# Nanobody mutations against a DUF3887 domain

The site on this target, a DUF3887 domain-containing protein from the Bacteroidota/Chlorobiota group, posed a problem of mixed chemistry. Aliphatic and aromatic side chains on its strands and on a helix lay among aspartates, lysines and an arginine. A binder had to cover the greasy surfaces without leaving nearby charges buried and unpaired.

Target sequence: MKKLNLILGLIIFSAFFANTKAQTTKEALTQVLEFSKAKKFAEAAPLIAYDGTDETKKFKAAFNAKDENDLNSVKRICKKIKALVDISDSYEIGAQTEIEKDGIKWFVTEVGFKSGNQSLKTVFSFVKINDKFLLGDVD

Starting nanobody: QVQLVESGGGLVQSGDSLRLSCTASGRTSRIRAGGWYRQAPGKRRELVADIKFLGIINYADSVKGRFTISRDNTKDTVYLQMNSLKPEDTAVYYCNAGFGLGSPDYWGKGTQVTVSS

Structure prediction before any mutation:
Amino acid sequence: MKKLNLILGLIIFSAFFANTKAQTTKEALTQVLEFSKAKKFAEAAPLIAYDGTDETKKFKAAFNAKDENDLNSVKRICKKIKALVDISDSYEIGAQTEIEKDGIKWFVTEVGFKSGNQSLKTVFSFVKINDKFLLGDVD
Amino acid sequence: QVQLVESGGGLVQSGDSLRLSCTASGRTSRIRAGGWYRQAPGKRRELVADIKFLGIINYADSVKGRFTISRDNTKDTVYLQMNSLKPEDTAVYYCNAGFGLGSPDYWGKGTQVTVSS
């Protein structure tokens, strides 16, 4: 039936687009953790907010994986995150809050990286750019 | 390219105060995160205090209530106000600062703090 096939096609297409967007900070965080763990730096770059020396791009666009300096920055960020994942048995994503700093709304998530009875708390902060949550800070 | 310069160290008596400053020079980006570490002879370098990008501050237990970290981004400077100094606070104090999540952190060369009894 043409109507039924068209409706199913639209639903599949809409679900595919929804699945390629980080619609929450939790989803964005999970993607960054996974790409960092897997050393998929080019795939991580569009999930990380630019914070290099070009002030016109700072927190206004993602890193560009095709730019060598940008990719090197992404590698450093992903290696820091991978180190947190590697030293832990598991992690728990905590509550998500919002704060404003310097005219930018930050979406903040605390992650507990657990190893045995110990836990290291790390704060991941995201900025929203073009309906995407991009990582801007890891403390 | 980026240099961190500590100042404000010296020889003081127990109970005195000192204010350390760490100023960034070179390529000018605002200090994203900053901290103070110290190393006494025969000991490992330890965190004293840090201030994170979004303003979260951490103190070592041994300095809580006596030391205060602050940041002045208009001067690219991180401060450590040290009150009620004790002989056990004697160490070389090092500044650490970062200017971007994807950039290396930088270290100052250190400033000596000596607290006599």
């Amino acid at each position: 039936m043409k109507k039924l096939n068209l409706i199913l096609g639209l639903i599949i297409f809409s679900a595919f687009f929804a699945n390629t967007k980080a619609q929450t900070t939790k989803e964005a965080l999970t993607q960054v953790l996974e790409f960092s763990k897997a050393k998929k730096f080019a795939e991580a770059a569009p999930l990380i907010a630019y914070d290099g020396t070009d002030e016109t791009k700072k927190f206004k666009a993602a890193f560009n994986a095709k730019d060598e300096n940008d990719l090197n920055s992404v590698k450093r960020i992903c290696k820091k995150i991978k180190a947190l994942v590697d030293i832990s048995d598991s992690y728990e994503i905590g509550a998500q809050t919002e704060i404003e700093k310097d005219g930018i709304k930050w979406f903040v998530t605390e992650v507990g990286f657990k190893s045995g009875n110990q836990s290291l708390k790390t704060v991941f902060s995201f900025v929203k750019i073009n309906d995407k949550f991009l990582l801007g800070d890891v403390d | 390219q980026v240099q961190l310069v500590e100042s404000g160290g010296g020889l003081v008596q127990s109970g005195d105060s000192l204010r350390l400053s760490c100023t960034a020079s070179g390529r000018t980006s605002r200090i994203r995160a900053g901290g103070w570490y110290r190393q006494a002879p025969g000991k490992r370098r330890e965190l004293v205090a840090d201030i994170k990008f979004l303003g979260i501050i951490n103190y070592a237990d041994s300095v809580k209530g006596r030391f205060t970290i602050s940041r002045d981004n208009t001067k690219d400077t991180v401060y450590l106000q040290m009150n009620s100094l004790k002989p056990e606070d004697t160490a070389v104090y090092y500044c650490n600062a970062g200017f971007g999540l994807g950039s290396p952190d930088y270290w100052g060369k250190g400033t000596q703090v000596t607290v006599s009894s």

No assay was involved: all structures and outcomes here were computed. Numbering is sequential along each chain and follows no antibody scheme.

In the starting model, CDR1 placed Arg32 in a salt bridge with target Asp137. In CDR2, Lys52 lay against target Asp139, while Phe53 and Leu54 met the surface around target Trp106. In CDR3, Leu101 sat between target Ile77 and Val138, and the Gly102 backbone hydrogen-bonded to target Arg76. Each candidate was built from the running best and compared with it.

## F53P, L54F, L101V, G102A

With F53P, L54F, L101V and G102A, the candidate scored far below the starting design. No reliable pose emerged, so new contacts could not be read. Proline removed the binder's ring from target Phe59 and Trp106, and valine shortened the side chain facing target Ile77. Either could have been costly, and none of the mutations was kept.

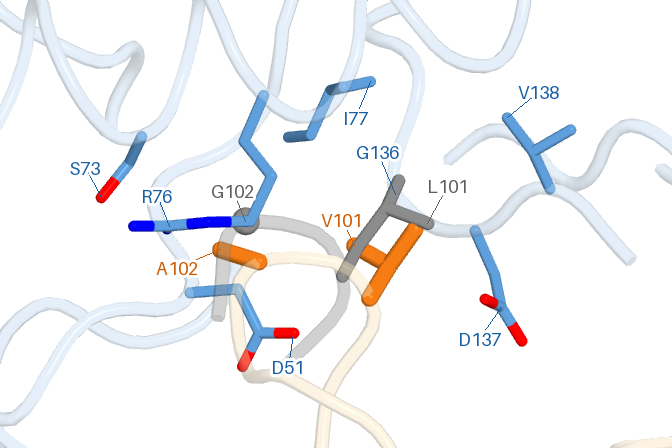
L101V and G102A near target Arg76, Ile77 and Val138, with old side chains gray, new ones orange and target residues blue. Throughout, dashed lines are the polar contacts of just the one model drawn; the discussion ignores those that don't recur across predictions.

## I56L, G102A

I56L with G102A increased predicted affinity, and the pair entered the running best. The binder's Ala102 kept the backbone hydrogen bond to target Arg76 and added packing against helix residues Ser73 and Ile77. Nearby, binder Leu101 reached target Leu135 and lost its bond to Asp51, while the Ser103 backbone bonded to target Lys80. Position 56 made no consistent contact before or after, so the added methyl at 102 was the likelier cause.

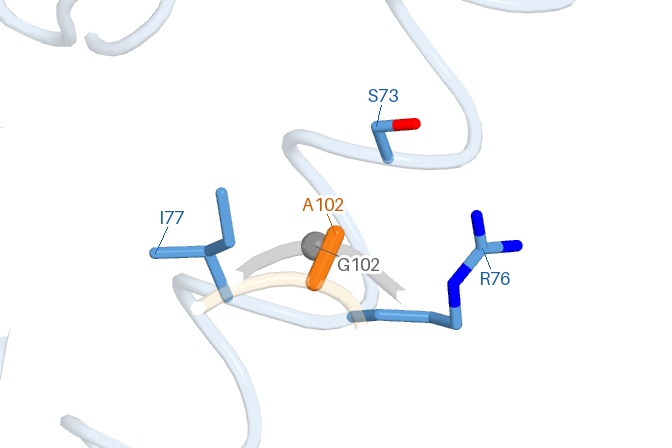
G102A beside target Ser73, Arg76 and Ile77.

## A33S, K52L, F53P, L101V

The combination A33S, K52L, F53P and L101V came out far behind in the prediction and was dropped. The model could not place it confidently. Binder Ala33 had only grazed target Asp139, but the other mutations removed a positive charge beside that aspartate, a ring against target Trp106, and part of the side chain contacting target Leu135.

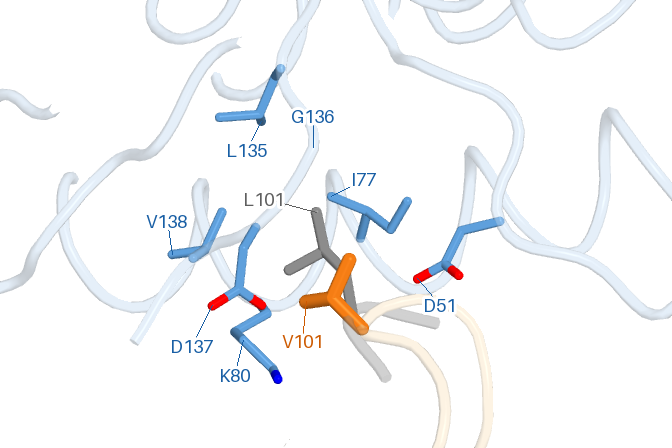
L101V among target Ile77, Leu135, Asp137 and Val138.

## R32S, F53H, L54I, L101M

After R32S, F53H, L54I and L101M, the modelled interface deteriorated. Binder Ser32 was too short to replace the arginine's salt bridges to target Asp51 and Asp137. Met101 lost contact with target Val138, and the CDR3 backbone bonds to target Lys80 disappeared. Binder His53 and Ile54 still lay against target Trp106. The losses in CDR1 and CDR3 were plausible causes, and the set was discarded.

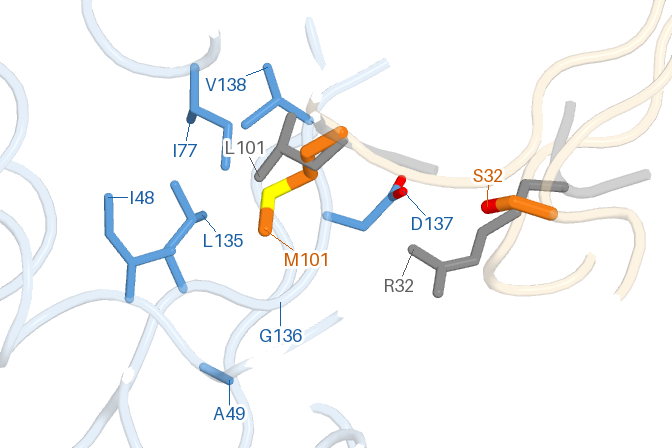
L101M and R32S near target Ile77, Leu135 and Asp137.

## F53W

F53W alone scored below the running best. The tryptophan retained the phenylalanine's contacts with target Lys101, Trp106, Asp137 and Asp139, and also touched Phe59. However, binder Arg32 lost its salt bridge to target Asp137, suggesting that the larger ring disturbed its surroundings. Phe53 stayed.

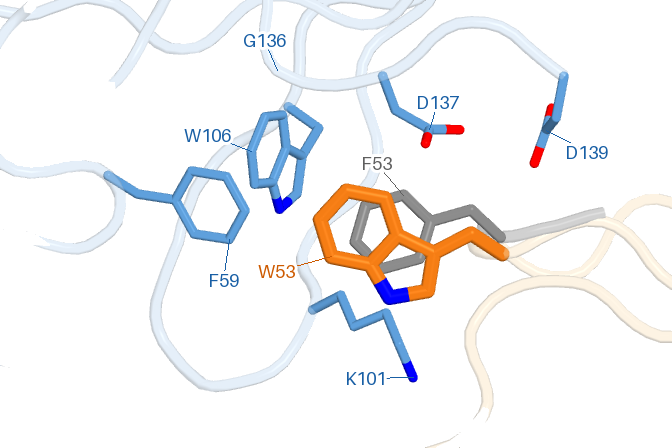
F53W among target Phe59, Lys101, Trp106 and Asp137.

## L101F

Predicted affinity decreased with L101F. The ring extended the binder's packing to target Ile48, Asp51 and Gly136, but the backbone at 101 bonded to target Asp51 in place of Lys80, and binder Ser103 also let go of Lys80. Fitting the extra bulk probably shifted CDR3 on the helix, so broader contact did not pay. Leucine was retained.

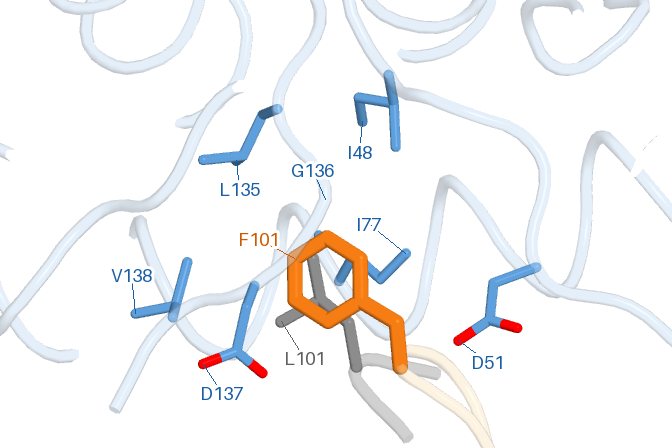
L101F with target Ile48, Asp51, Ile77 and Val138.

## F53P, L56M, L101N, S103L

A candidate carrying F53P, L56M, L101N and S103L fell far below the running best in the prediction and had no dependable pose. Besides losing the binder's ring at 53, it put a polar amide where leucine had met target Ile77, Leu135 and Val138. Weakening both hydrophobic patches was a likely explanation, and nothing carried forward.

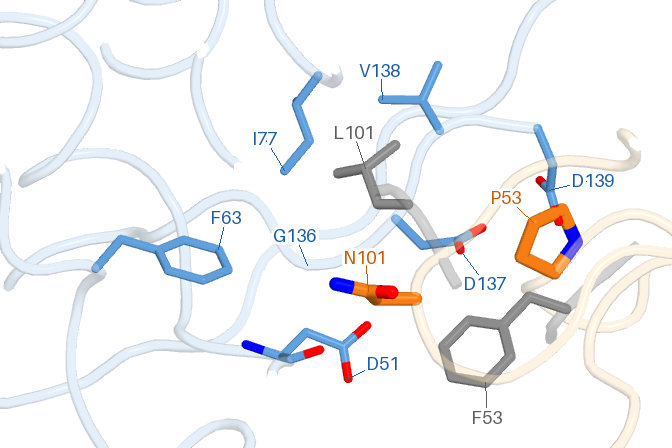
L101N and F53P, laid onto the earlier design's pose, near target Ile77, Val138 and Asp139.

## L54S, A102D

L54S and A102D left predicted affinity about level, so the running best stood. Binder Asp102 formed a salt bridge with target Arg76 and a hydrogen bond with Ser73, a good chemical match for that helix. Meanwhile, binder Ser54 gave up target Ile99, Lys101 and Trp106 and touched only Val108, and Arg32 lost its bridge to target Asp137. Gains and losses may have cancelled.

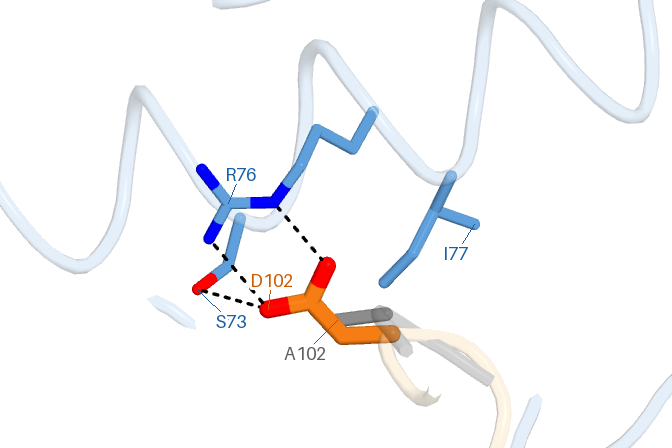
A102D beside target Ser73, Arg76 and Ile77.

## R30S, R32F, K52L, A102R

With R30S, R32F, K52L and A102R, predicted affinity decreased sharply and the binding pose became uncertain. The binder lost positive charges that had faced target Asp51, Asp137 and Asp139, and gained one near the already positive target Arg76. Poorer charge matching could have explained the result. The set was rejected.

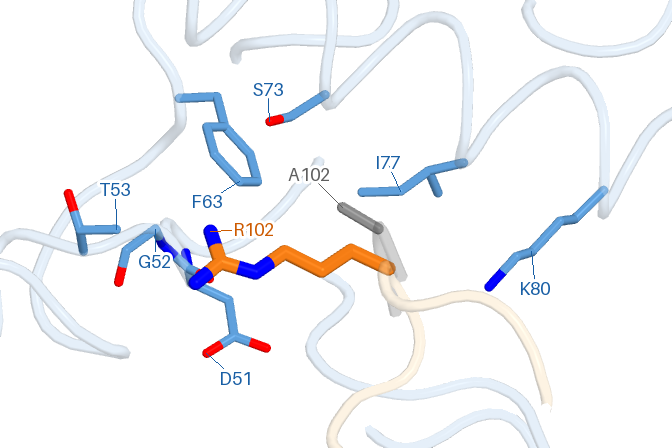
A102R, laid onto the earlier design's pose, near target Ser73, Ile77 and Lys80.

## L54V

The modelled interface improved with L54V, which joined the running best. The shorter, branched side chain kept target Ile99 and Trp106 and traded Lys101 for Val108, a more hydrophobic partner. Binder Lys52 now reached target Val123, and binder Leu56 reached Ile99. Valine appeared to let CDR2 settle closer to the strands. Isoleucine had made the same contacts at 54 earlier, but other mutations in that candidate obscured its effect.

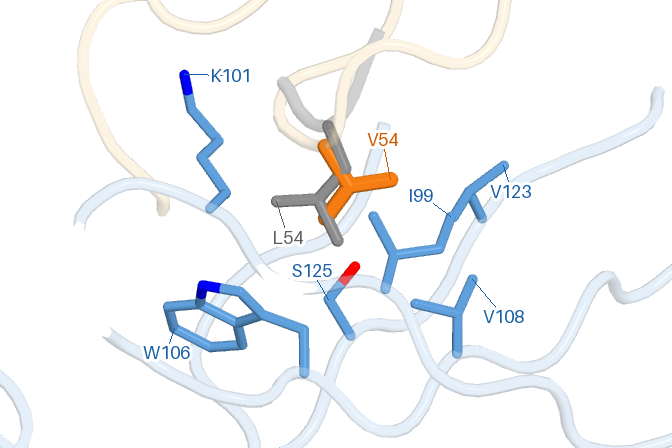
L54V against target Ile99, Trp106 and Val108.

## K52N, S103T

K52N with S103T came out behind in the prediction and was not kept. Binder Thr103 preserved the backbone bond to target Lys80. Asn52 still touched target Asp139 but lost the lysine's packing on Val123 and its hydrogen bond to the Asp139 backbone; binder Ala33 lost Asp139 too. The shorter reach at 52 was the more evident liability, though it was not tested alone.

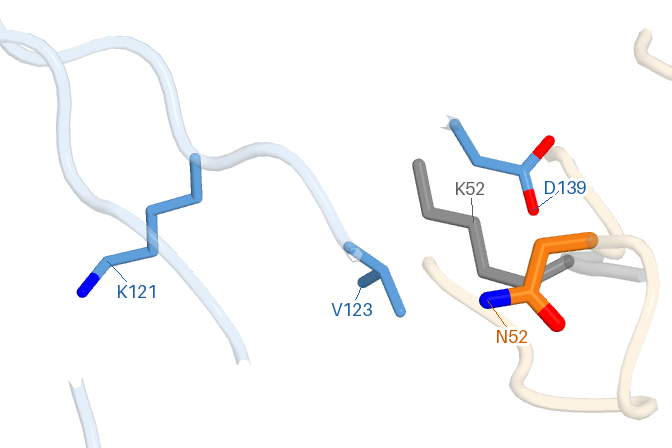
K52N near target Lys121, Val123 and Asp139.

## R32F, K52L, F53P, L56K

Together, R32F, K52L, F53P and L56K scored far below the running best, and no trustworthy complex was obtained. They removed the binder's charged partners for the target aspartates and its ring against Trp106. They also put a charge where binder Leu56 had covered target Ile99 and Val123. The causes could not be separated, and all were dropped.

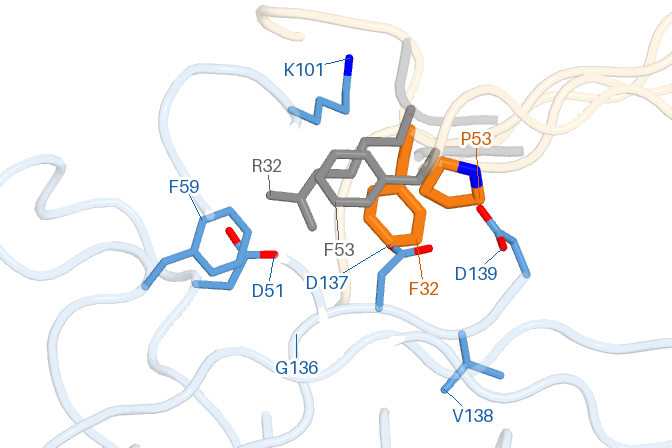
R32F and F53P, laid onto the earlier design's pose, near target Asp51, Phe59 and Asp137.

## R32L, F53M, V54R, L101K

R32L, F53M, V54R and L101K produced a large decrease in predicted affinity, again without a settled pose. Binder Arg54 and Lys101 introduced positive charges at hydrophobic patches bordered by target Lys101 and Lys80, respectively, while binder Leu32 could not pair with an aspartate. Any of these mismatches might have contributed. The running best remained.

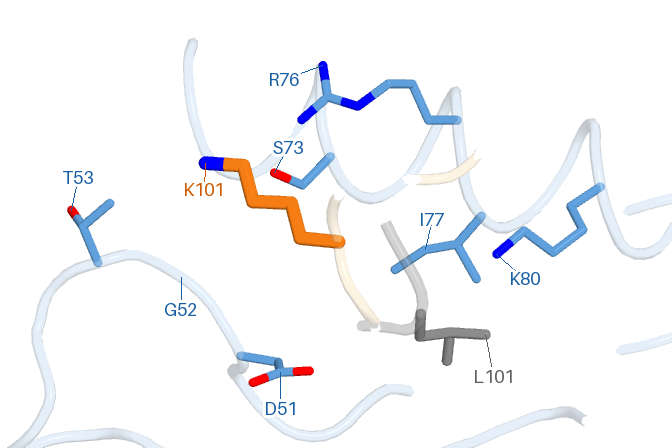
L101K, laid onto the earlier design's pose, near target Arg76, Ile77 and Lys80.

## R32Y, A33S, G98A, S103N

The candidate with R32Y, A33S, G98A and S103N came out ahead in the prediction and became the running best. Binder Tyr32 gave up the arginine's salt bridges but hydrogen-bonded to target Asp51 and packed against Asp51 and Phe59, a fitting use of a ring with a hydroxyl. The change also removed a positive charge from beside target Lys58, and binder Arg71 no longer sat close to target Lys101.

Binder Ser33 and Asn103 kept their predecessors' contacts with target Asp139 and Lys80, and Ala98 made no lasting contact. This comparison could not credit any single mutation.

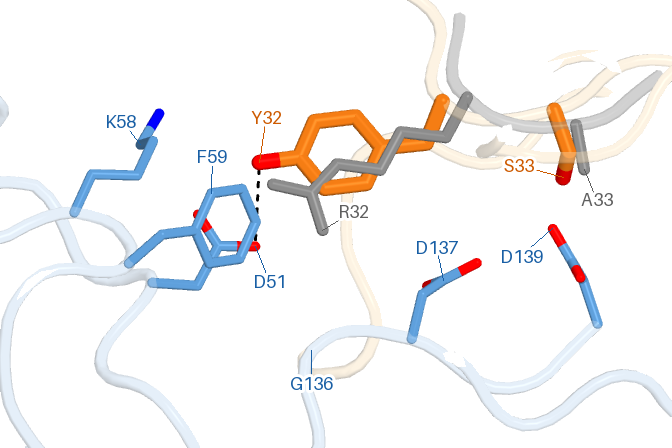
R32Y and A33S near target Asp51, Lys58, Phe59 and Asp139.

## N103S

Reverting one position with N103S decreased predicted affinity. Both residues bonded to target Lys80 through the binder's backbone, so the contacts did not explain the difference. The reversion did show that the prediction preferred Asn103 in this background, and it stayed.

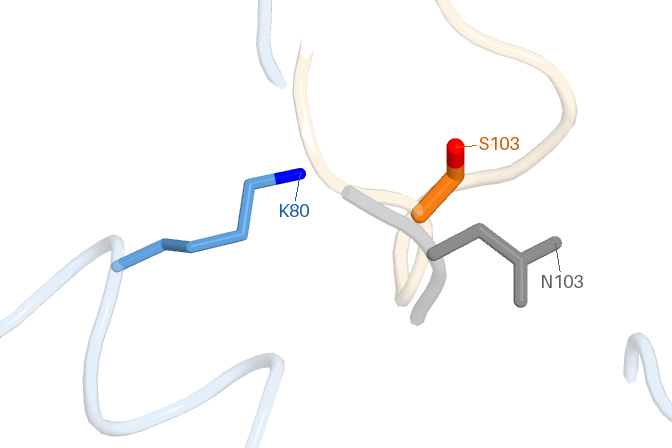
N103S beside target Lys80.

## V54T, L101V

V54T and L101V scored far below the running best, leaving the pose unresolved. Threonine put a binder hydroxyl at the patch formed by target Ile99, Trp106 and Val108. Valine at 101 may have been too short to span target Ile77 and Leu135. The smaller, polar Ser54 had earlier retained a pose, which made L101V the stronger suspect. Neither was adopted.

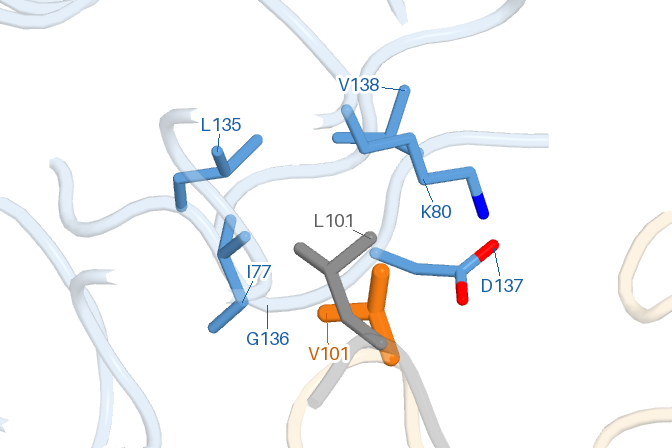
L101V among target Ile77, Lys80, Leu135 and Val138.

## F53Q, N103W

Under F53Q and N103W, the modelled interface deteriorated greatly, and both were discarded. Binder Gln53 still touched target Trp106 and Asp137 but lost Phe59, Lys101 and the backbone bond to Asp139. Binder Trp103 added contacts with target Asp51 and Thr53, while Tyr32 switched its hydrogen bond from target Asp51 to Lys58. Binder Lys52 also left target Val123. The pattern suggested a broader disturbance that the tryptophan's contacts could not repay.

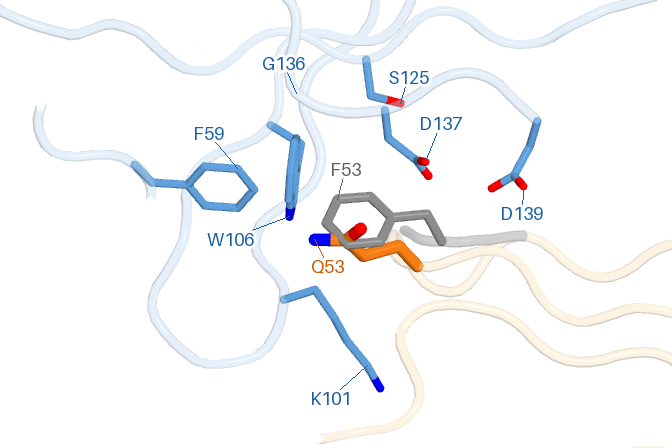
F53Q among target Phe59, Lys101, Trp106 and Asp139.

## F53Y, V54L, L101D, A102L

The set F53Y, V54L, L101D and A102L finished far behind in the prediction and was not kept. Binder Asp101 gained a salt bridge to target Lys80, but lost Leu135 and sat close to the like-charged Asp137, probably a poor exchange. Binder Leu102 made the same contacts as alanine, while Asn103 lost target Lys80. Binder Tyr53 and Tyr32 both lost target Phe59, and Leu54 undid the earlier move toward target Val108.

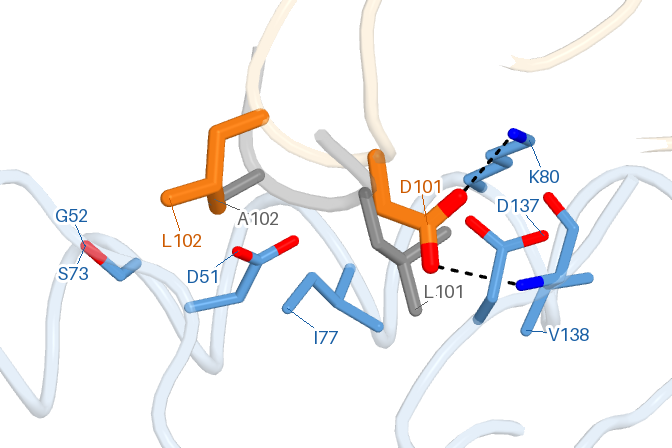
L101D and A102L near target Ile77, Lys80 and Asp137.

## The resulting design

The best design overall carried R32Y, A33S, L54V, I56L, G98A, G102A and S103N. It scored far above the start, with a confidently predicted interface that also included a salt bridge from binder Arg30 to target Asp102.

Final nanobody: QVQLVESGGGLVQSGDSLRLSCTASGRTSRIYSGGWYRQAPGKRRELVADIKFVGLINYADSVKGRFTISRDNTKDTVYLQMNSLKPEDTAVYYCNAAFGLANPDYWGKGTQVTVSS

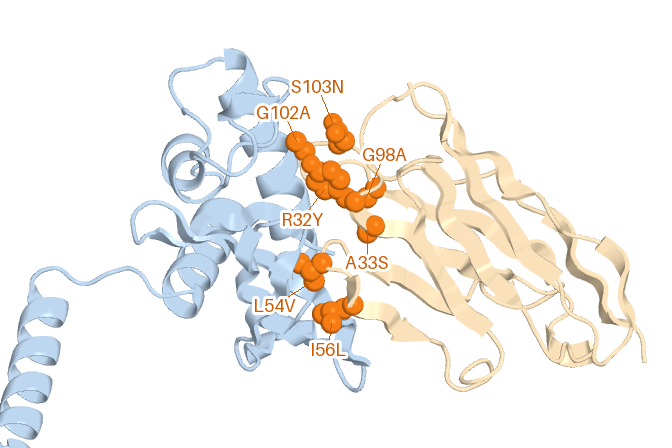
The final complex, with the target pale blue, the binder pale orange and side chains that differ from the start as orange spheres.

## What the target wants from a binder

The predictions favored two well-fitted hydrophobic anchors: binder Phe53 against target Phe59 and Trp106, and binder Leu101 among target Ile77, Leu135 and Val138. Enlarging either one alone lowered predicted affinity.

Around those anchors, they favored a compact valine at binder position 54 for target Ile99, Trp106 and Val108, and a long lysine at 52 reaching target Val123 and Asp139. At 32, the preferred designs offered target Asp51 a polar partner, first arginine and then tyrosine. Along the helix, they used alanine at 102 and asparagine at 103, with CDR3 backbone bonds to target Arg76 and Lys80.

The predictions argued against proline at binder position 53, leucine at 52, and valine or polar residues at 101, although these were only tried in combination. They also disfavored added contacts that came at the expense of existing salt bridges or backbone hydrogen bonds.